The target is the SpnB-like Rossmann fold domain-containing protein from Actinoplanes sp. DH11.

Target sequence: LYEVQLLPAAAVEPIGDVDLVEVGGDPDVHVATSVVLARLQEALLTDRRLVVVTRGEDLALAAVRGLVRSAQSEHPGRFVLVDT

Starting nanobody, numbered sequentially along the chain: EVQLVESGGGLVQPGGSLRLSCAASGFTISAYEMAWFRQAPGKEREGVSGIIIPTGTTYYADSVKGRFTISSDNAKNTVYLQMNSLRPEDTAVYYCARSSIVSPDLLPPEKFDYWGKGTLVTVSS

Structure prediction before any mutation:
Amino acid sequence: LYEVQLLPAAAVEPIGDVDLVEVGGDPDVHVATSVVLARLQEALLTDRRLVVVTRGEDLALAAVRGLVRSAQSEHPGRFVLVDT
Amino acid sequence: EVQLVESGGGLVQPGGSLRLSCAASGFTISAYEMAWFRQAPGKEREGVSGIIIPTGTTYYADSVKGRFTISSDNAKNTVYLQMNSLRPEDTAVYYCARSSIVSPDLLPPEKFDYWGKGTLVTVSS
Repeated sequence: LYEVQLLPAAAVEPIGDVDLVEVGGDPDVHVATSVVLARLQEALLTDRRLVVVTRGEDLALAAVRGLVRSAQSEHPGRFVLVDT
Repeated sequence: EVQLVESGGGLVQPGGSLRLSCAASGFTISAYEMAWFRQAPGKEREGVSGIIIPTGTTYYADSVKGRFTISSDNAKNTVYLQMNSLRPEDTAVYYCARSSIVSPDLLPPEKFDYWGKGTLVTVSS
């Protein structure tokens, strides 16, 4: 599957510049989720938006996608998930 | 503005030690993979060591394993490279770099989005 998942609801006011993190290959689930969590927290502390790119179809990436979707619910408009 | 500033390079005799520092600004290193690269005259830039700071996971090129140690001090937003048992072939400009890509191995240079200007290490009698 190489479908790109587009932006969440557009109603949330942007508050800063946009950063990127890419997770791909065959990552360890603990490593991938820890790094993405750290990046989500950094974005919140610095009033920046974050685009998270998951590249591949490894089941380990499902945990990352779940984490980002939870963050999107808590902080509308702050995070974008791009599944490639 | 993201900046990486290396320091600690210099002239040292074979068998000696140096500690390189990479002071970061414009972002918090604690959420990133950071790495050291080096480039000797006439050679391609090569990876030396990397650290996935959120987990503390470290990686080393075979040529430096057992001699070099990468570490970080998140409070000072600084990454270090302790270089022991230095050899003439370690002579190079050493660069600090940041990656937004998560990988279980040393990343090639094209996966790094910000670079310092480098610090020269010369190992010579």

All structures and changes in binding described here are computed predictions, not measurements.

## Variant 1: Tyr32Gln/Val102Tyr

Tyr32Gln/Val102Tyr is predicted to bind more weakly than the starting design, which remains the template. In the template, Tyr32 of CDR1 lies against the target's helical Arg39 and Glu42 and hydrogen-bonds to both. Val102 of CDR3 pairs backbone to backbone with the target's strand residue Glu22, and its side chain rests on the target's Val23 and Val35. The variant yields no reliable model of the complex. Losing the ring at 32 or crowding the site at 102 could each be responsible.

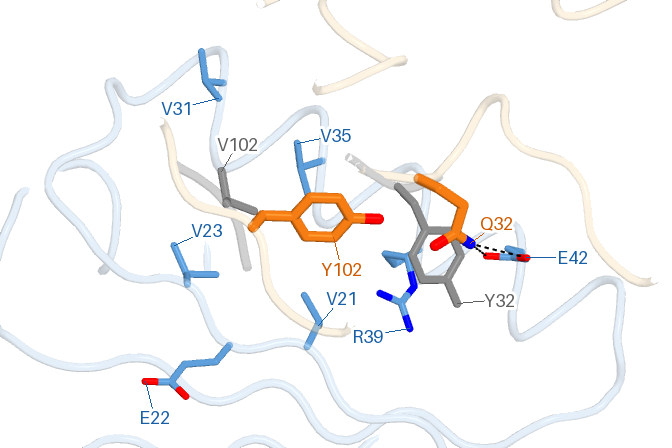
Tyr32Gln/Val102Tyr near the target's Glu22, Val23, Val35, Arg39 and Glu42, with old side chains in gray, new ones in orange and target residues in blue. In every panel, a dashed line is a polar contact in that particular model; the text counts only contacts that most of the models share.

## Variant 2: Tyr32His

Tyr32His is predicted to be tolerated, with no clear gain, so the template stays. Histidine still leans on the target's Arg39 and hydrogen-bonds to Glu42, although it gives up tyrosine's hydrogen bond to Arg39 and its packing against Glu42. A smaller ring that can donate a hydrogen bond seems to supply most of what this position needs.

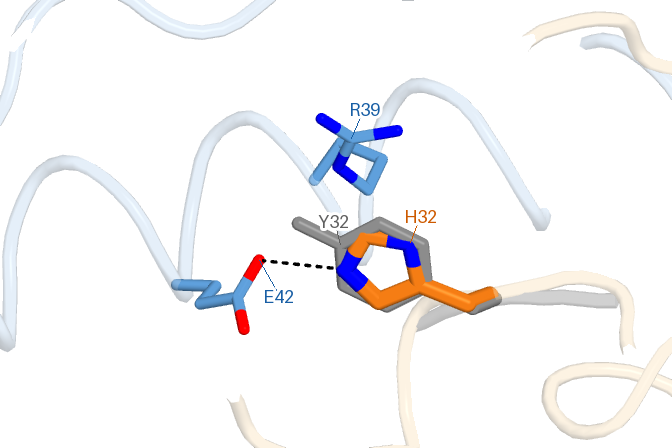
Tyr32His beside the target's Arg39 and Glu42.

## Variant 3: Phe27Trp

Phe27Trp ranks about level with the template and is not kept. Phe27, in CDR1, only grazes the target's Glu42, and tryptophan makes no lasting contact with the target. The binder's Ala31 also stops touching Glu42. The larger ring finds no new surface to cover, and the small losses have no evident cost.

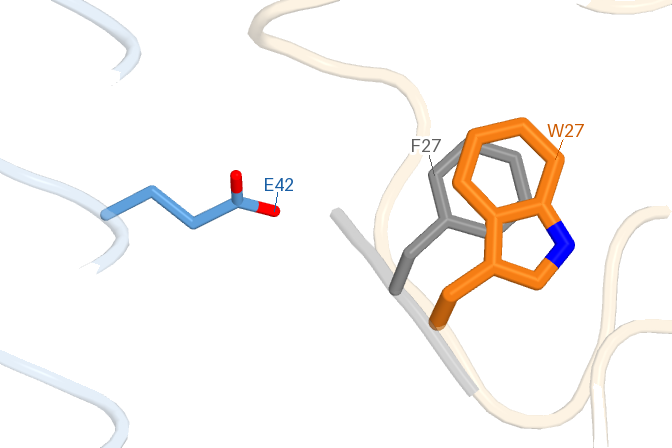
Phe27Trp with the target's Glu42.

## Variant 4: Thr28Asn

Predicted binding is essentially unchanged by Thr28Asn, and the template keeps threonine. The binder's Thr28, in CDR1, forms a backbone hydrogen bond to the target's Glu42, whereas asparagine only brushes that residue. This suggests that the bond is dispensable here, at least when another small polar residue fills the position.

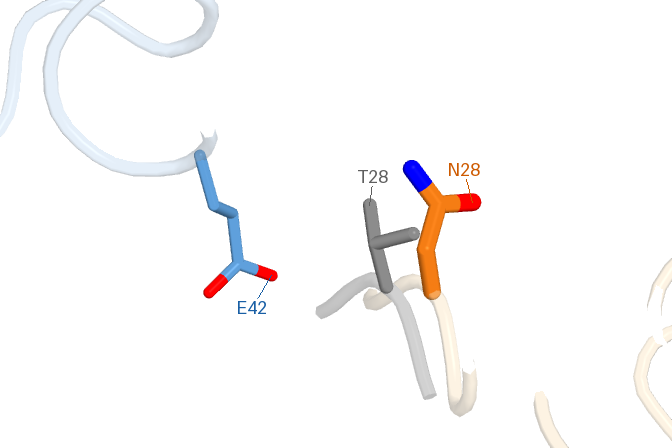
Thr28Asn next to the target's Glu42.

## Variant 5: Thr55Val/Ser100Asn

Thr55Val/Ser100Asn is predicted to bind more tightly and becomes the template. In CDR2, valine sits against the target's Val31 just as threonine did, but a methyl group replaces the hydroxyl, which plausibly suits a nonpolar neighbor. In CDR3, Ser100 hydrogen-bonded to the backbone of the target's Leu20. Asparagine rests against Leu20 instead and preserves the backbone pairing with Glu22. Because the swaps arrive together, neither can be given the credit alone.

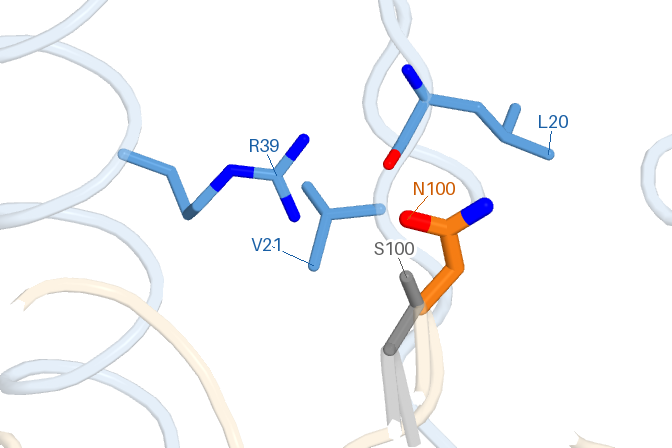
Ser100Asn among the target's Leu20, Val21 and Arg39.

## Variant 6: Thr28Asp/Ile101Pro

Thr28Asp/Ile101Pro is expected to hurt badly and is dropped. The template's Thr28 bonds through its backbone to the target's Glu42, and Ile101 in CDR3 lies against the target's Glu22. The variant cannot be placed on the target with confidence, and both swaps are suspect. Aspartate brings a negative charge toward a glutamate. Proline restricts the backbone between binder residues 100 and 102, both of which pair with the target's strand.

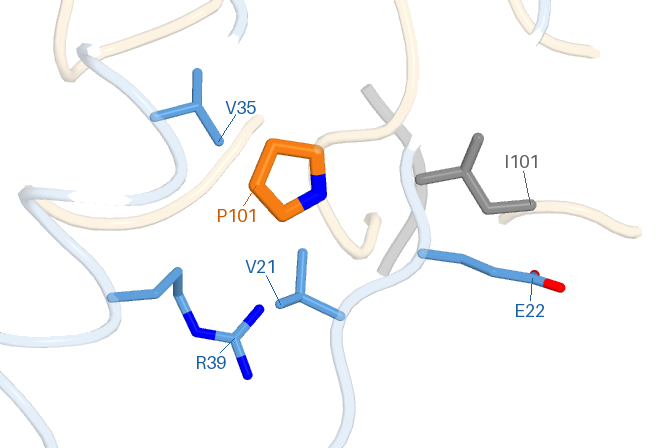
Ile101Pro with the target's Val21, Glu22, Val35 and Arg39.

## Variant 7: Val55Ser/Asn100Met

Val55Ser/Asn100Met ranks lower, leaving the template in place. Serine still reaches the target's Val31, though it has less nonpolar surface to offer. Methionine merely skims the target's Leu20, Val21 and Glu22, and position 100 loses its backbone pairing with Glu22. Elsewhere, the binder's Pro54 picks up the target's Ser34, while Thr28 loses its bond to Glu42. The loosened strand pairing is a likely cause, but serine may share the blame.

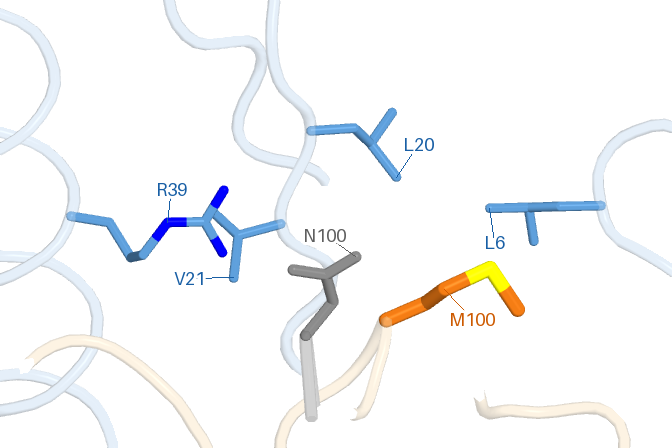
Asn100Met near the target's Leu6, Leu20, Val21 and Arg39.

## Variant 8: Thr28Leu/Ala31Leu

Thr28Leu/Ala31Leu is predicted to bind worse and is set aside. The binder's Ala31, in CDR1, nestles against Ala38, Arg39 and Glu42 of the target helix. Leucine there keeps Ala38 and Glu42 but loses Arg39, and Leu28 makes only glancing contact with Glu42 in place of a backbone hydrogen bond. The losses spread: the binder's Tyr32 lets go of Glu42, and its Pro54 leaves Ala38. This pattern suggests that the added bulk holds the loops away from the helix.

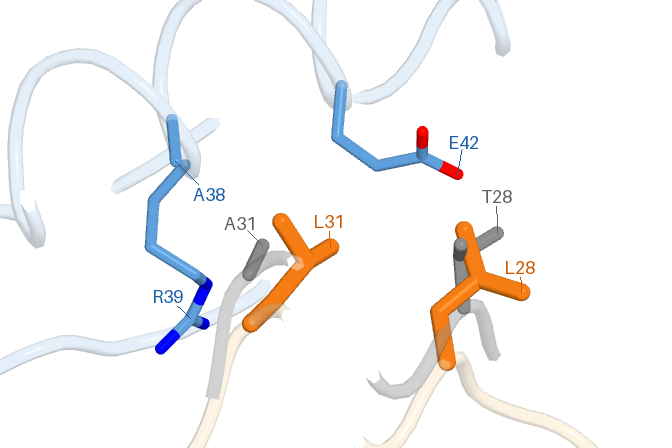
Thr28Leu/Ala31Leu facing the target's Ala38, Arg39 and Glu42.

## Variant 9: Ala31Glu/Asn100Ile

Ala31Glu/Asn100Ile is predicted to be very damaging, so the template is unchanged. No dependable bound structure emerges to compare with Ala31's fit on the target helix or Asn100's contacts with the target's Leu20 and Glu22. Glutamate could in principle pair with the target's Arg39, but it also brings bulk and a like charge toward Glu42. Isoleucine puts a branched, nonpolar group where serine and asparagine have both fitted. Either could upset the complex.

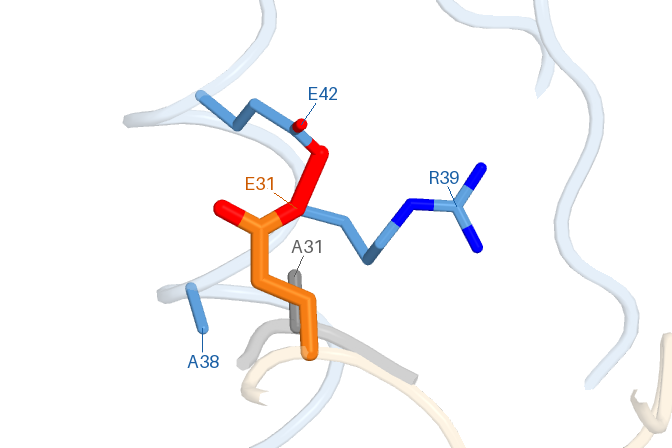
Ala31Glu beside the target's Ala38, Arg39 and Glu42.

## Variant 10: Asn100Lys

Asn100Lys is predicted to bind more weakly and is not carried forward. Asparagine touches the target's Leu20 and pairs with the Glu22 backbone, whereas the lysine variant has no trustworthy placement. This single swap shows that position 100 matters in its own right. Although the target's Glu22 is acidic, its Arg39 is also nearby, so a long, positive side chain may be a poor match in both size and charge.

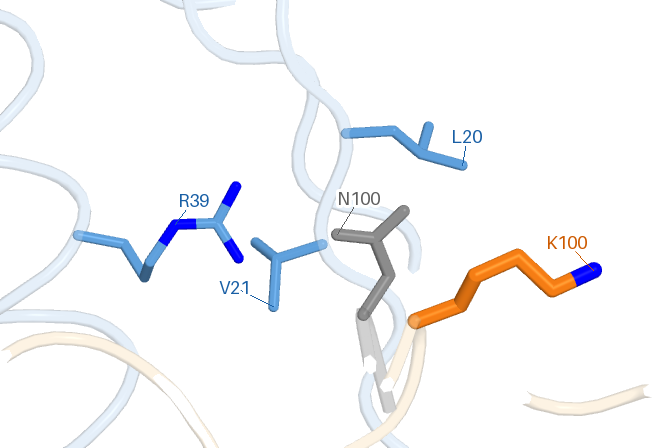
Asn100Lys with the target's Leu20, Val21 and Arg39.

## Variant 11: Tyr32Phe/Ile52Tyr

Tyr32Phe/Ile52Tyr ranks far lower than the template, which is retained. Phenylalanine lacks the hydroxyl with which Tyr32 can hydrogen-bond to the target's Arg39 and Glu42. In CDR2, a large ring replaces Ile52, which sits against the target's Val31. The modelled complex is too uncertain to show new contacts, and this pair alone cannot tell us which swap costs more.

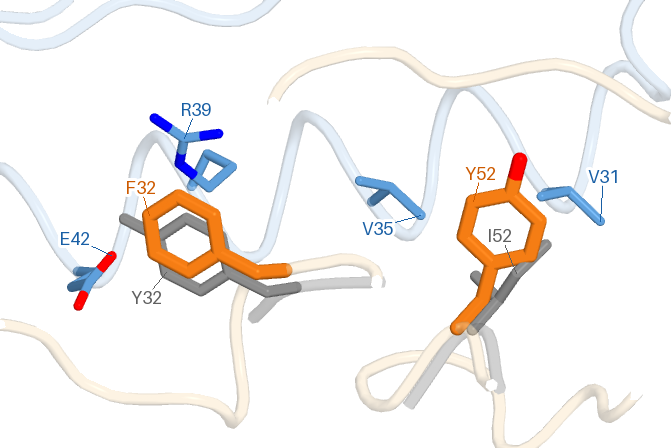
Tyr32Phe/Ile52Tyr with the target's Val31, Val35, Arg39 and Glu42.

## Variant 12: Ile52Tyr

On its own, Ile52Tyr is expected to hurt, and the template keeps isoleucine. Again there is no convincing model of the complex, suggesting that tyrosine fits poorly where isoleucine meets the target's Val31. The drop is smaller than in variant 11, so Tyr32Phe probably added a cost of its own. That agrees with the tolerance for histidine at 32, which kept a hydrogen bond to the target's Glu42.

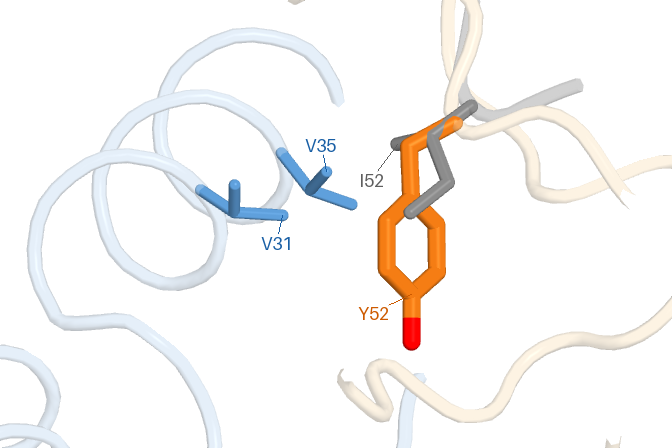
Ile52Tyr near the target's Val31 and Val35.

## Variant 13: Phe27Val/Thr57Arg

Phe27Val/Thr57Arg is predicted to be advantageous and takes over as the template. Thr57 in CDR2 had no persistent contact with the target, but the longer arginine forms a salt bridge with Asp28 in a target loop. Valine at 27 gives up phenylalanine's faint contact with the target's Glu42. Nearby, the binder's Thr28 trades its backbone bond to Glu42 for a side-chain one, and Ala31 slips off Glu42. The new charge pair is the most apparent explanation, although the swaps are not separated here.

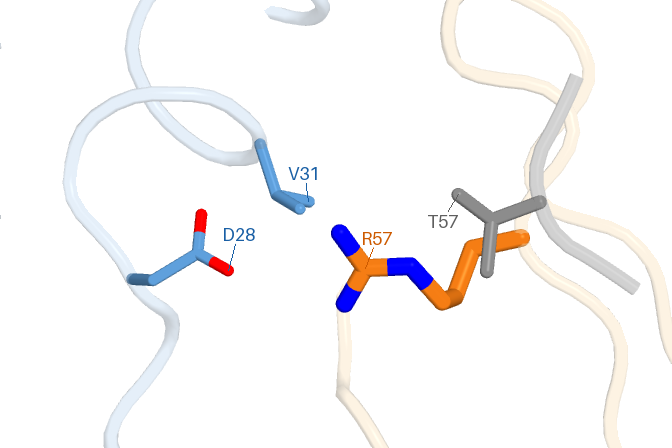
Thr57Arg with the target's Asp28 and Val31.

## Variant 14: Val55Asn/Asn100Arg

Val55Asn/Asn100Arg is predicted to bind much worse and is discarded. The template's Val55 meets the target's Val31, and its Asn100 meets Leu20 and Glu22, but the variant's position on the target is unresolved. Asparagine at 55 offers a polar amide to a nonpolar neighbor. Arginine at 100, like lysine earlier, brings length and positive charge near the target's Arg39. Both may contribute.

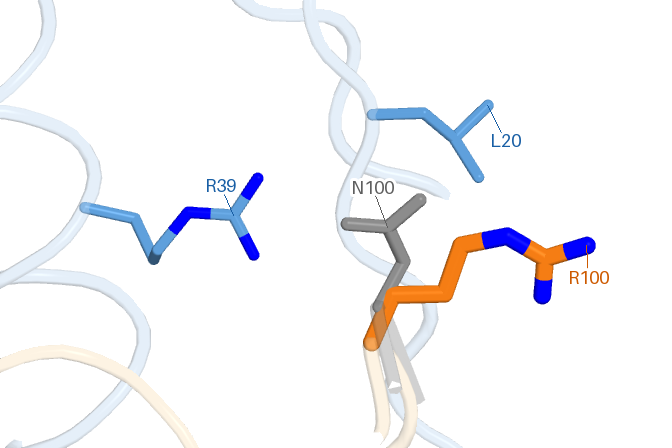
Asn100Arg near the target's Leu20 and Arg39.

## Variant 15: Pro108Arg

Pro108Arg is predicted to bind far more tightly, making it the new template. Neither proline nor arginine at this CDR3 position stays in contact with the target, so direct contacts do not explain the gain. The changes appear at other binder residues: Val55 reaches the target's His30, Asn100 hydrogen-bonds to Arg39, and Val102 settles against Val23. Removing proline may let the loop seat itself better, or the positive charge may complement this acidic target from a distance. Both ideas are conjecture.

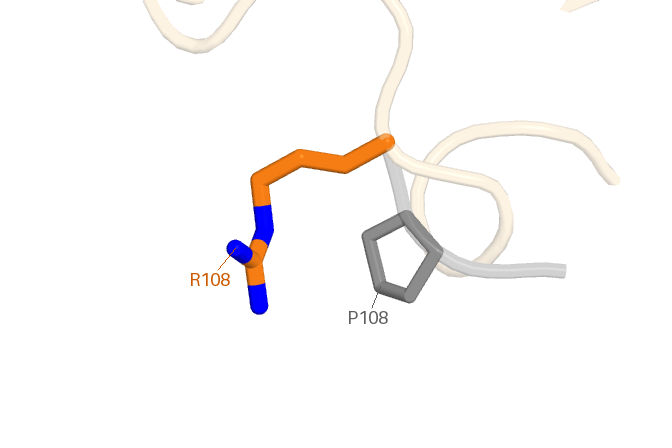
Pro108Arg, with no target residue close enough to be drawn.

## Variant 16: Tyr32Arg/Pro104Tyr

Tyr32Arg/Pro104Tyr ranks much lower, and the template stands. Arginine at 32 forms a salt bridge with the target's Glu42, but it also lies against the like-charged Arg39, to which tyrosine hydrogen-bonded. Pro104 in CDR3 rested on the target's loop at Gly25 and Asp26, whereas tyrosine only brushes Asp26 and Val31. The binder's Ile101 gains contact with Glu22, but Val102 loses the target's Val23 and Ala32, and Thr28 loses its bond to Glu42. Repulsion and a poorly seated CDR3 may together outweigh the salt bridge.

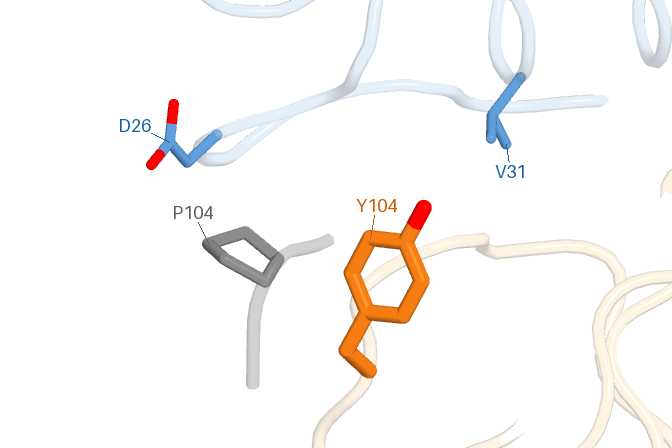
Pro104Tyr with the target's Asp26 and Val31, the old binder laid onto the new pose.

## Variant 17: Ala31Phe/Pro54Ile

A large loss in binding is predicted for Ala31Phe/Pro54Ile, so neither swap is kept. Phenylalanine holds on to the target's Ala38 and reaches Glu42 but, like leucine before it, loses Arg39. Isoleucine keeps the contacts that Pro54 of CDR2 made with the target's Val35 and Ala38, and adds Ser34. The binder's Thr28 no longer bonds to Glu42. These modest shifts do not fully explain so large a drop, though crowding at the helix and the loss of proline's rigidity are both plausible.

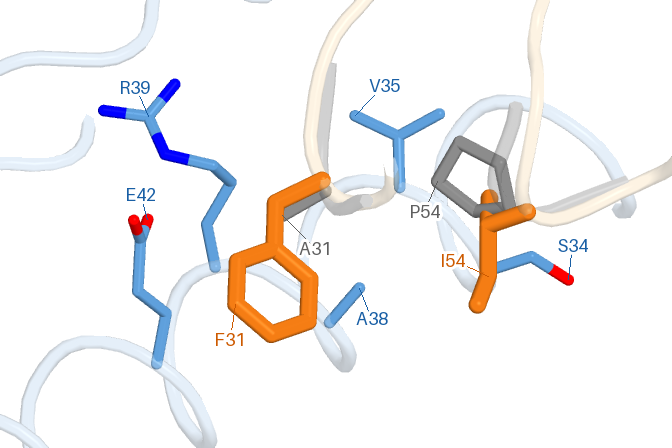
Ala31Phe/Pro54Ile along the target's Ser34, Val35, Ala38, Arg39 and Glu42.

## Variant 18: Val27Phe

Val27Phe, which restores the starting residue, is predicted to bind better and is adopted. In this template, valine and phenylalanine alike only graze the target's Glu42. However, the binder's Thr28 returns from a side-chain bond to a backbone bond with Glu42 and lies snugly against it, while Asn100 gains a hydrogen bond to the backbone of the target's Leu20. The ring probably acts indirectly by supporting the shape of CDR1. The result also suggests that Thr57Arg drove the gain in variant 13.

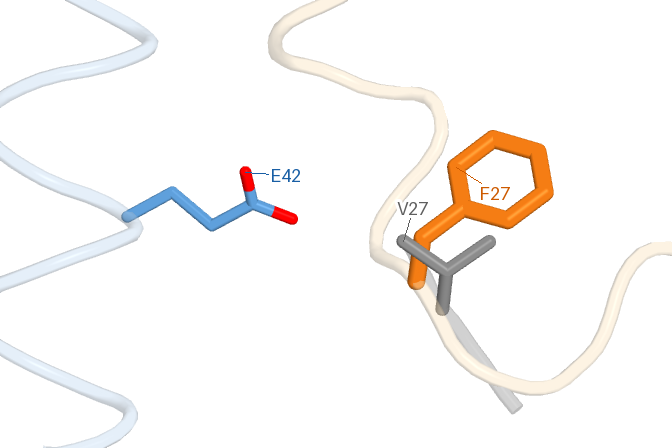
Val27Phe with the target's Glu42.

## The final design and what the target wants

Variant 18 is the best design overall and is predicted to bind far better than the start, with a confidently modelled interface. It carries Thr55Val/Thr57Arg/Ser100Asn/Pro108Arg.

Final sequence: EVQLVESGGGLVQPGGSLRLSCAASGFTISAYEMAWFRQAPGKEREGVSGIIIPVGRTYYADSVKGRFTISSDNAKNTVYLQMNSLRPEDTAVYYCARSNIVSPDLLRPEKFDYWGKGTLVTVSS

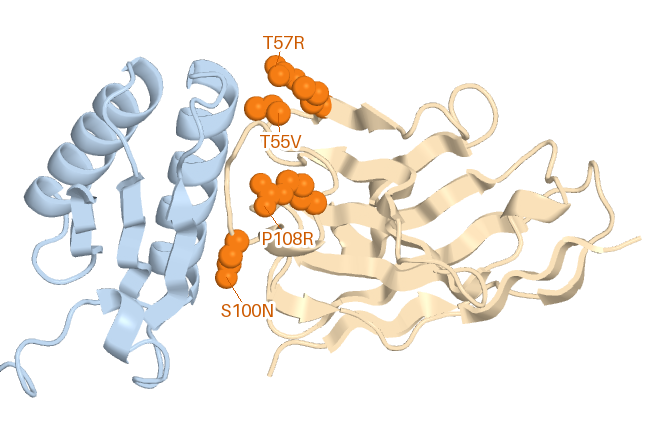
The whole final complex, with the target in pale blue, the binder in pale orange and the side chains that differ from the start as orange spheres.

Along the target's helix, the predictions favor a close fit by small residues. The binder's Ala31 meets Ala38, Arg39 and Glu42, and its Pro54 meets Val35 and Ala38. Binder position 32 suits a ring that can hydrogen-bond, either tyrosine or histidine, and position 28 accepts a small, neutral polar residue beside Glu42. Around the target's Val31, compact nonpolar side chains such as the binder's Ile52 and Val55 are favored.

Along the target's strand, the models favor preserving the backbone pairing of CDR3. A short polar residue suits binder position 100, where asparagine bonds to the Leu20 and Glu22 backbones and to Arg39. The binder's Val102 pairs with the target's Glu22 and Gly24 while resting on Val23, Ala32 and Val35, and its Pro104 covers the loop from Gly25 to Pro27.

Outside this core, the predictions favor phenylalanine over valine at binder position 27, arginine at 108 and probably arginine at 57, although the salt bridge to the target's Asp28 is not among the final model's contacts. They argue against lysine at 100 and tyrosine at 52. With less certainty, since these swaps came in pairs, they also discourage other long or branched side chains at 100, bulk at 31, 102 and 104, proline at 101, acidic residues facing the target's Glu42 and positive charges beside its Arg39.